Shaping a nanobody against a MerR family regulator

The target is a MerR family transcriptional regulator from Actinomycetes, possibly just one domain of it. The site spans its N-terminal loop, the edge of a helix, and a strand region with an acidic turn.

Target sequence: MTVLPFDLHHDLITVAQAAELAGVTDDVIRQWKRRGHLEPAGTDDDGRPMFTGIAVLRAEAKTRKGARRYPTPAPTERDHLTNSA

Starting nanobody: QVQLVESGGGLVQPGGSLRLSCVASGFTGSTYAMNWFRQAPGKEREFVAGVQLSDGSKYYADSVKGRFTVSRDDAKNTVYLQMNSLKPEDTGVYYCKRFDEERRVFLWGQGTQVTVSS

Nothing here comes from an assay: structures and binding outcomes alike are computed. Residues are numbered sequentially along each chain, not by an antibody scheme. Every mutation is in the binder, and each candidate is compared with the parent sequence, the best design up to that point.

Binder Ser57, in CDR2, has no stable contact with the target. Does S57T compromise predicted binding? No, it improves it. Thr57 grazes target Asp44, while binder Gln52 gains a hydrogen bond to target Gln17 and binder Tyr59 reaches target Leu12. The branched side chain may steady CDR2. S57T enters the parent sequence.

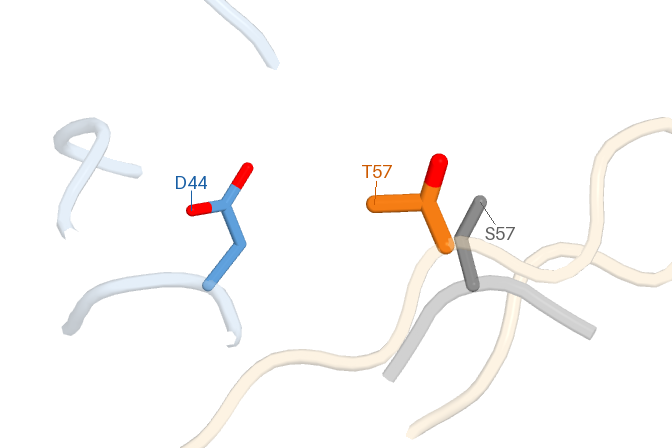
S57T beside target Asp44, with the old side chain gray, the new one orange and target residues blue. The close-ups each come from a single predicted structure, whose polar contacts are dashed; a bond that most other predictions lack is treated as absent in the text.

Binder Tyr59, in CDR2, lies against target Leu12, Asp44 and Met50, and Phe99, in CDR3, against target Pro5. Is Y59F+F99Y predicted to bind more tightly or more loosely? More loosely. Tyr99 keeps target Pro5, but Phe59 loses target Leu12, and binder Gln52 loses its hydrogen bond. Either mutation could be responsible.

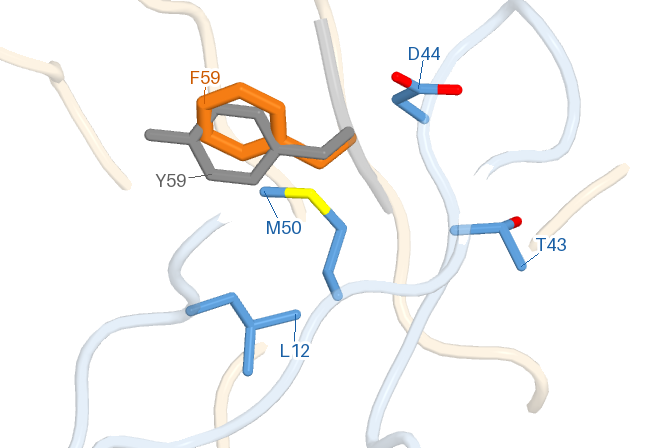
Y59F with target Leu12, Thr43, Asp44 and Met50.

Y59F alone removes just the hydroxyl from the ring touching target Leu12, Asp44 and Met50. True or false: predicted binding stays about equal? False; it is worse. Phe59 keeps those neighbors, and although binder Phe99 leaves target Pro5, contacts appear elsewhere. They offer no clear explanation, but the hydroxyl may suit this partly polar patch.

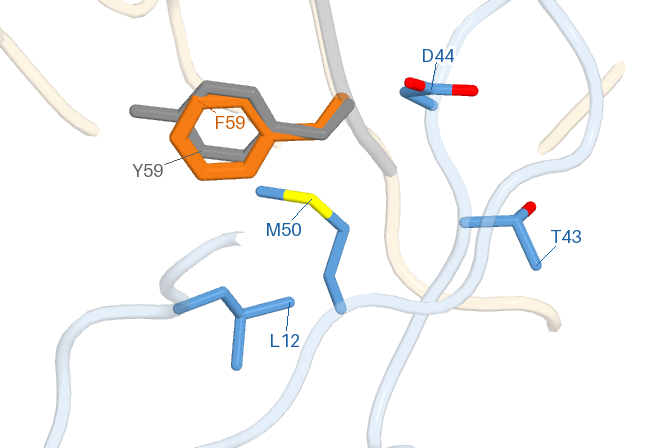
Y59F among target Leu12, Thr43, Asp44 and Met50.

Binder Phe106, in CDR3, rests on target Phe6 and Asp7. Does F106L reduce predicted affinity? No, it leaves it about as is. The binder settles differently, with Leu106 touching the same residues, so leucine seems an adequate hydrophobic substitute here. With no gain, the parent sequence keeps Phe106.

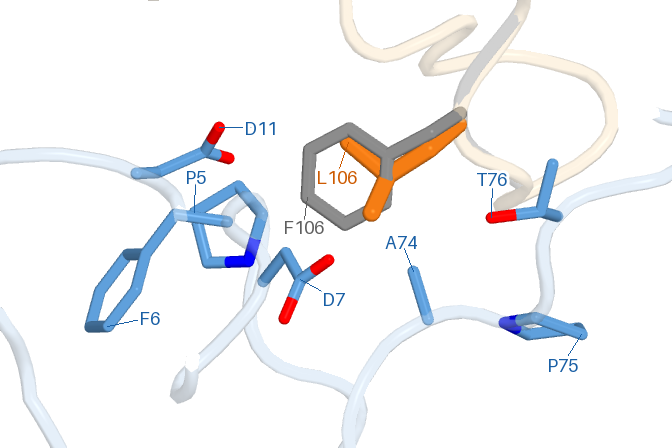
F106L near target Pro5, Phe6 and Asp7, with the old binder laid onto the new pose.

Y59N+F99L replaces the binder rings that meet target Leu12, Asp44 and Met50 (Tyr59) and target Pro5 (Phe99). Does it compromise modelled binding? Yes, severely. The binder can no longer be placed reliably. Shrinking both side chains probably removes too much packing surface, though their shares of the loss are unknown.

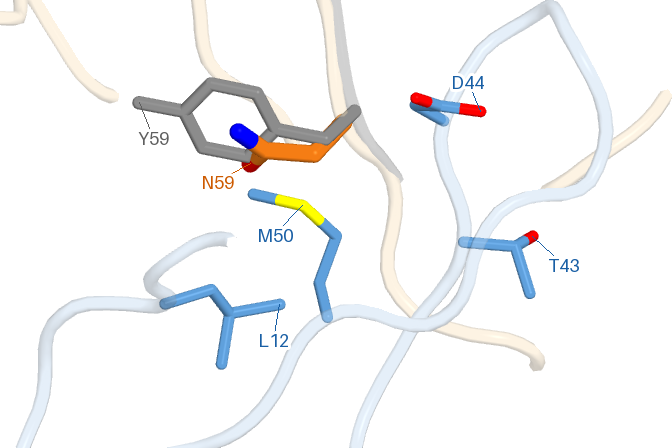
Y59N near target Leu12, Asp44 and Met50, with the variant laid onto the earlier pose.

Binder Tyr32, in CDR1, only brushes target Leu4 in the parent sequence. Should we expect Y32F to bind more tightly or more loosely? More tightly. The binder repositions, and Phe32 nestles against target Phe6, Asp11, Ile13 and Gln17. Binder Gln52 adds a hydrogen bond to the backbone of target Leu12. Without a hydroxyl to accommodate, the ring can probably settle further into this partly hydrophobic patch. Y32F is carried forward.

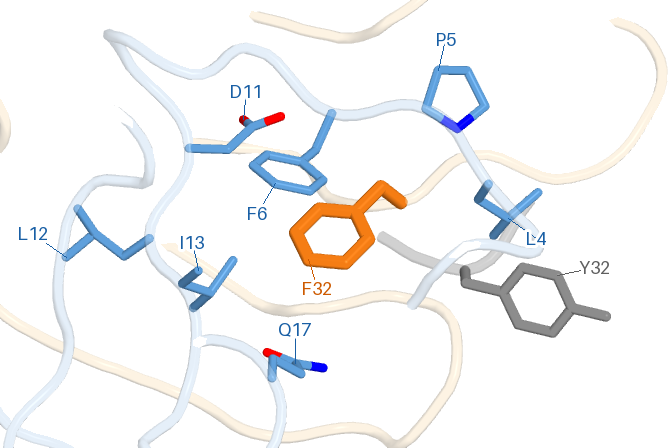
Y32F with target Leu4, Phe6, Asp11, Ile13 and Gln17.

In CDR1, binder Ser30 touches target Leu4, and Phe32 sits against target Phe6, Asp11, Ile13 and Gln17. True or false: S30T+F32Y matches the parent sequence in predicted binding? False; it binds worse. Thr30 has no lasting contact, and Tyr32 leaves the patch for target Pro5. The restored hydroxyl is a plausible cause, though S30T may contribute.

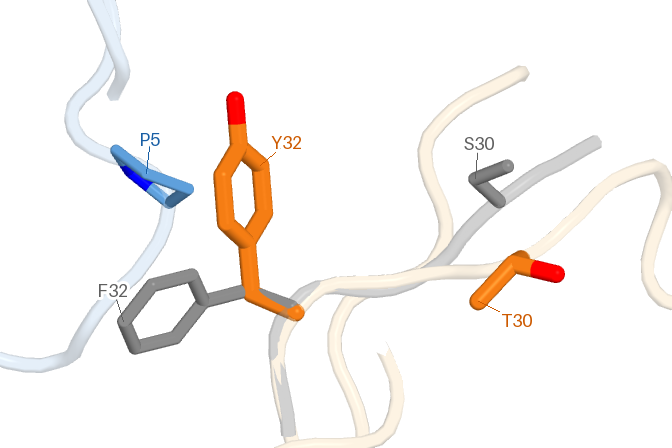
S30T+F32Y near target Pro5, with the old binder laid onto the new pose.

F32Y+Q52D alters that same ring along with binder Gln52, which hydrogen-bonds to target Gln17 and the backbone of target Leu12. Does it reduce predicted affinity? Yes, sharply. The binder moves, Tyr32 rests on target Leu4, and Asp52 merely skims it, with Gln52's bonds gone. Aspartate is shorter, lacks the amide donor and brings negative charge to an acidic site, which may compound the cost of Tyr32.

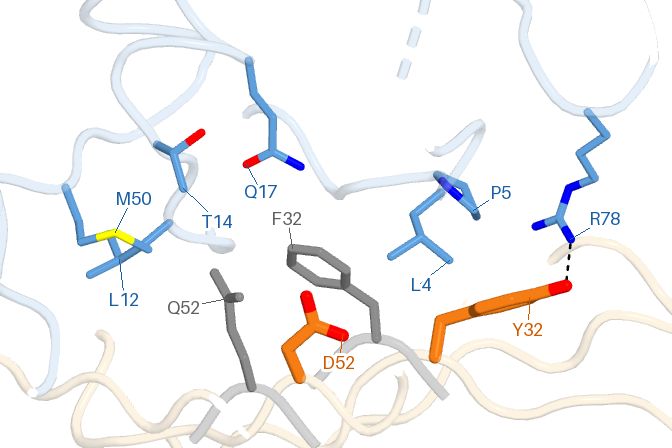
F32Y+Q52D with target Leu4, Pro5, Leu12 and Gln17.

Binder Ala33, in CDR1, lightly touches target Asp11, and Lys58, in CDR2, skims target Thr43, Asp44 and Asp45. Does A33Q+K58G compromise predicted binding? No, it is an improvement. Gln33 hydrogen-bonds to the backbone of target Leu12, replacing Gln52 there, though binder Asn35 loses its bond to target Asp11. The Gly58 backbone bonds to both backbone and side chain of target Asp45, and binder Tyr60 bonds to that residue too. Glutamine's reach and glycine's flexibility may each help, but neither is isolated. Both join the parent sequence.

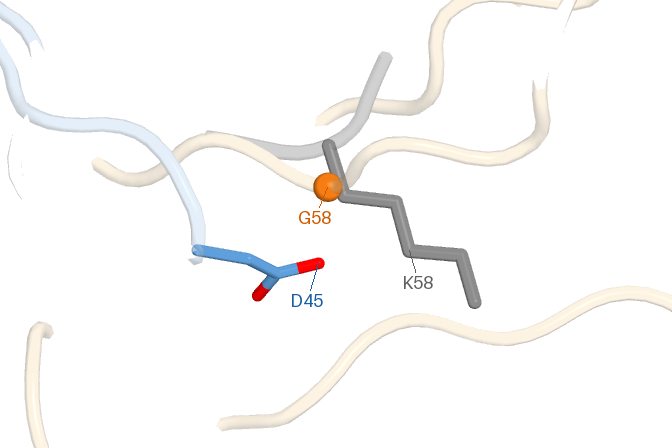
K58G beside target Asp45.

Binder Arg104, in CDR3, hydrogen-bonds to the backbone of target Met1 and leans on target Val3. Is R104N predicted to bind more tightly or more loosely? More loosely. Asn104 holds no steady contact, and binder Phe99 also loses target Val3. Asparagine is probably too short to secure the target's N-terminus.

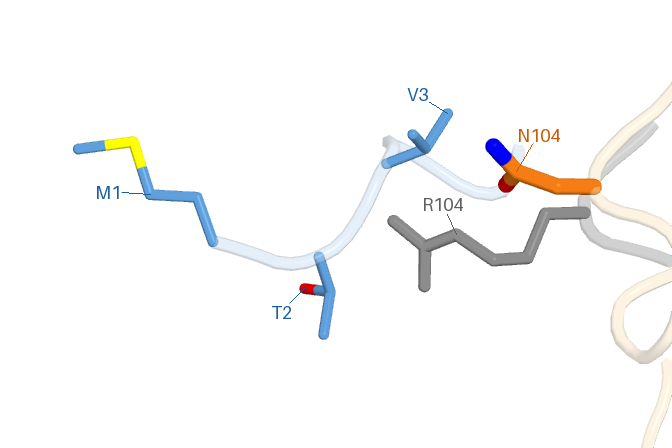
R104N with target Met1, Thr2 and Val3.

Binder Phe99 covers target Val3 and Pro5, while Arg104 engages target Met1 and Val3. True or false: F99M+R104E leaves modelled binding about equal? False; it is worse. Met99 retains only target Pro5, and Glu104 only target Val3. The hold on the N-terminus appears to loosen, but the pair cannot show which mutation matters.

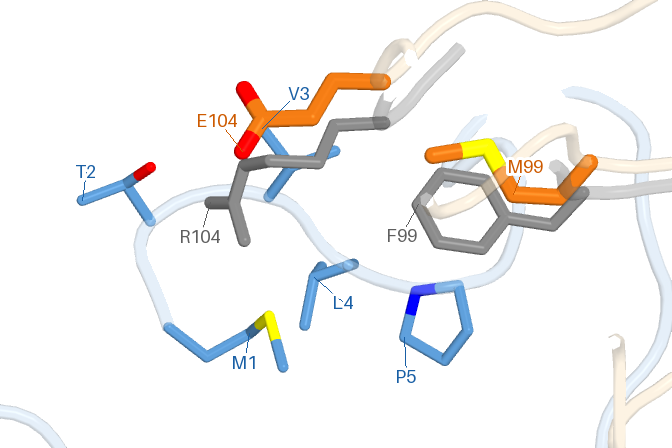
F99M+R104E along target Met1 to Pro5.

Binder Gly58 hydrogen-bonds through its backbone to target Asp45. Does G58Y reduce predicted affinity? Yes, greatly. The bond between backbones survives, but those from binder residues 58 and 60 to the Asp45 side chain disappear, and binder Phe32 loses target Phe6 and Gln17. A bulky, less flexible residue probably disturbs the close fit at this turn.

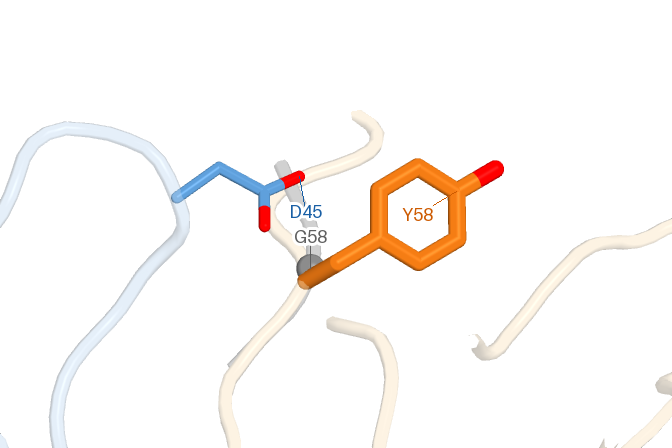
G58Y beside target Asp45.

R104E alone reverses the charge of the binder residue touching target Met1 and Val3. Does it compromise predicted binding? Yes. Glu104 still lies against target Val3 but loses the bond to the Met1 backbone, likely because a carboxylate cannot donate as arginine does. This mutation could therefore explain the loss with F99M+R104E, leaving the effect of F99M uncertain.

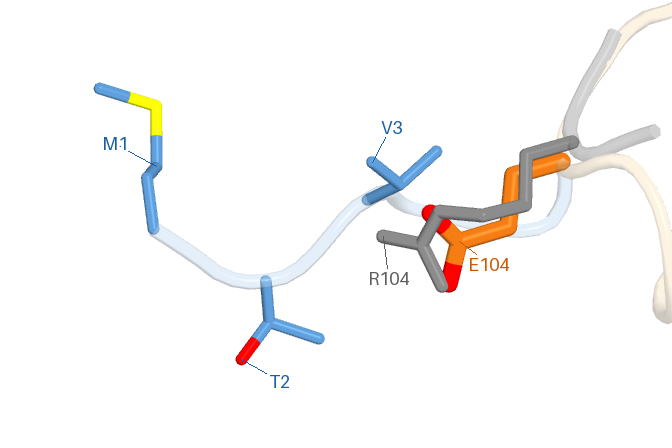
R104E with target Met1, Thr2 and Val3.

Binder Tyr59 spans target Leu12, Asp44 and Met50. Should Y59E be expected to bind more tightly or more loosely? Far more loosely. No dependable arrangement of the complex emerges. Glutamate presumably gives up the ring's packing against the target's leucine and methionine while setting a negative charge beside its Asp44.

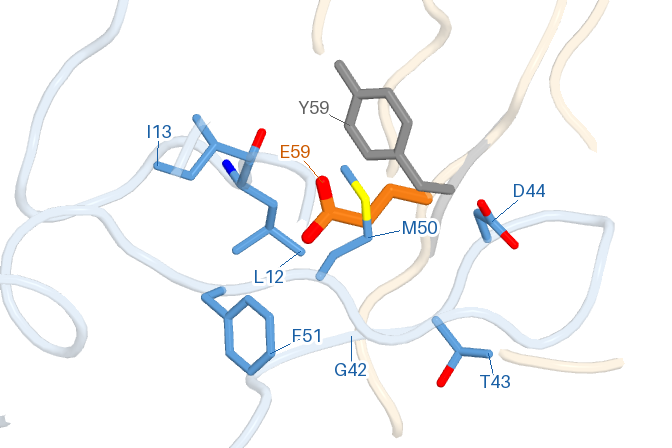
Y59E near target Leu12, Asp44 and Met50, with the variant laid onto the earlier pose.

Binder Phe106 now contacts target Pro5, Phe6 and Asp7. True or false: F106I binds about as well in the prediction? False; it binds worse. The binder shifts, and Ile106 keeps only target Asp7; new contacts with target Asp11 elsewhere do not compensate. Leucine was tolerated in an earlier parent sequence, so shape may matter: isoleucine branches nearer the backbone and may not reach target Phe6.

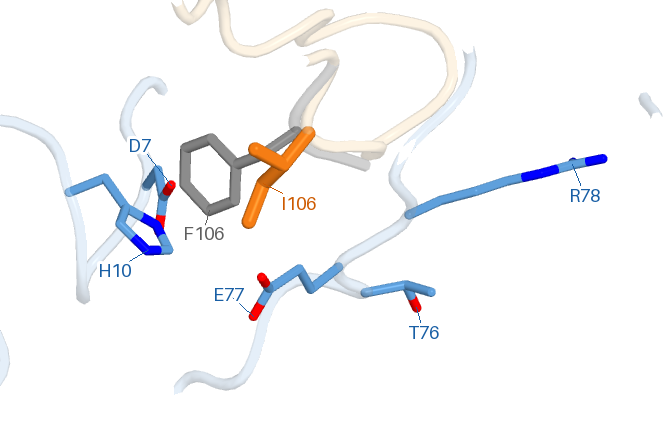
F106I near target Asp7 and His10, with the old binder laid onto the new pose.

Binder Thr57 rests against target Asp44. Does T57S reduce predicted affinity? No, it stays about the same. Ser57 just brushes target Asp45. The methyl group that helped earlier seems dispensable now, perhaps because Gly58 and Tyr60 secure the turn. The parent sequence retains Thr57.

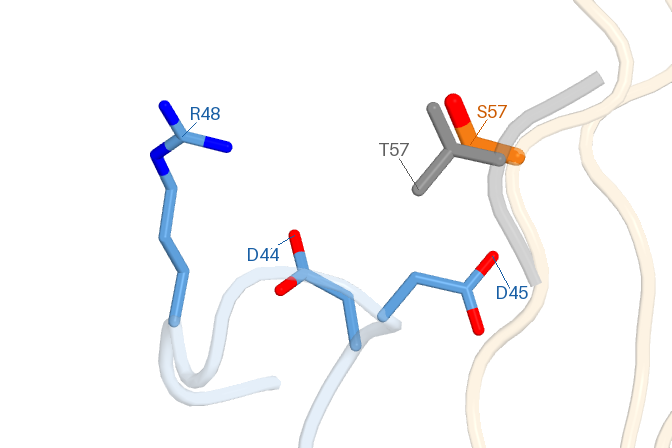
T57S with target Asp44, Asp45 and Arg48.

G58F puts a ring without a hydroxyl where the binder's glycine bonds to target Asp45. Does it compromise modelled binding? Yes, badly. As with tyrosine, the backbones stay paired, but binder residues 58 and 60 lose their bonds to the Asp45 side chain. The shared pattern points to bulk or lost flexibility rather than the hydroxyl.

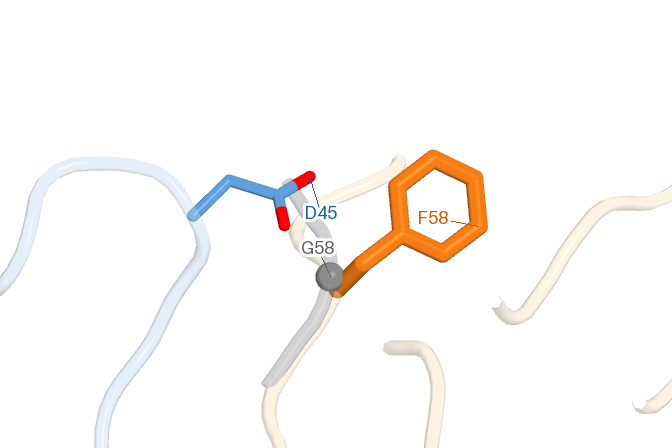
G58F beside target Asp45.

Binder Phe32 is surrounded by target Pro5, Phe6, Ile13 and Gln17. Is F32A predicted to bind more tightly or more loosely? More loosely. Ala32 makes only glancing contact with target Pro5 and Gln17. A methyl group apparently cannot fill the space against target Phe6 and Ile13.

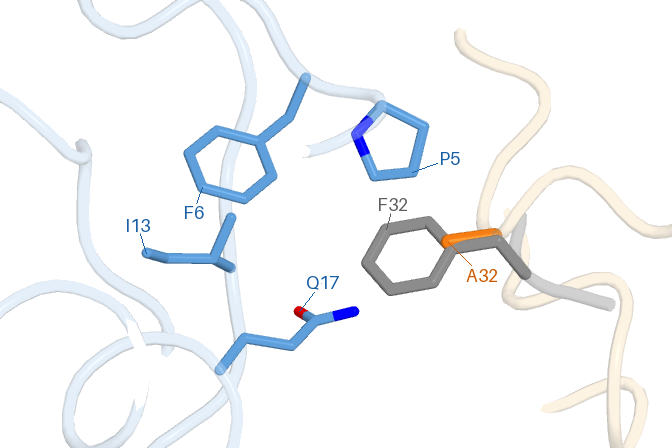
F32A with target Pro5, Phe6, Ile13 and Gln17.

The best design overall carries Y32F+A33Q+S57T+K58G. It is predicted to bind far better than the starting nanobody, with a confidently modelled interface.

Final sequence: QVQLVESGGGLVQPGGSLRLSCVASGFTGSTFQMNWFRQAPGKEREFVAGVQLSDGTGYYADSVKGRFTVSRDDAKNTVYLQMNSLKPEDTGVYYCKRFDEERRVFLWGQGTQVTVSS

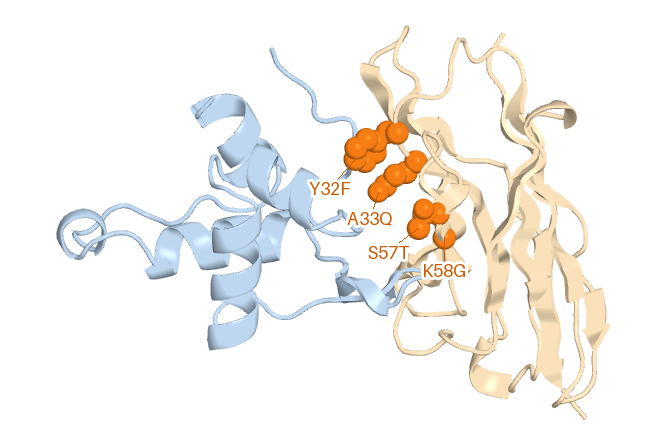
The final complex, with the target pale blue, the binder pale orange and the side chains that differ from the start as orange spheres.

Along the target's N-terminal loop and helix, the predictions favor Phe at binder position 32, over Tyr or Ala, to meet target Phe6 and Ile13. They favor Arg104 as a long donor to the target Met1 backbone, over Asn or Glu, and Phe106 across target Pro5, Phe6 and Asp7, where Leu may serve but Ile does less well. Binder Gln33 bonds to the target Leu12 backbone, Gln52 bonds to target Gln17, and Phe99 covers target Val3 and Pro5, although these were only changed in pairs. Untested support comes from binder Lys97, which forms salt bridges with target Asp7 and Asp11, and from framework Phe37 and Phe47, against target His10 and Leu12.

At the acidic turn, the predictions favor a close backbone approach: Thr or Ser at binder position 57, Gly at 58, and Tyr, hydroxyl included, at 59, with binder Tyr60 and Lys65 adding hydrogen bonds to target residues 43 to 45. They argue against aromatic bulk at 58, against giving up the ring at 59, and against adding negative charge near this aspartate-rich surface.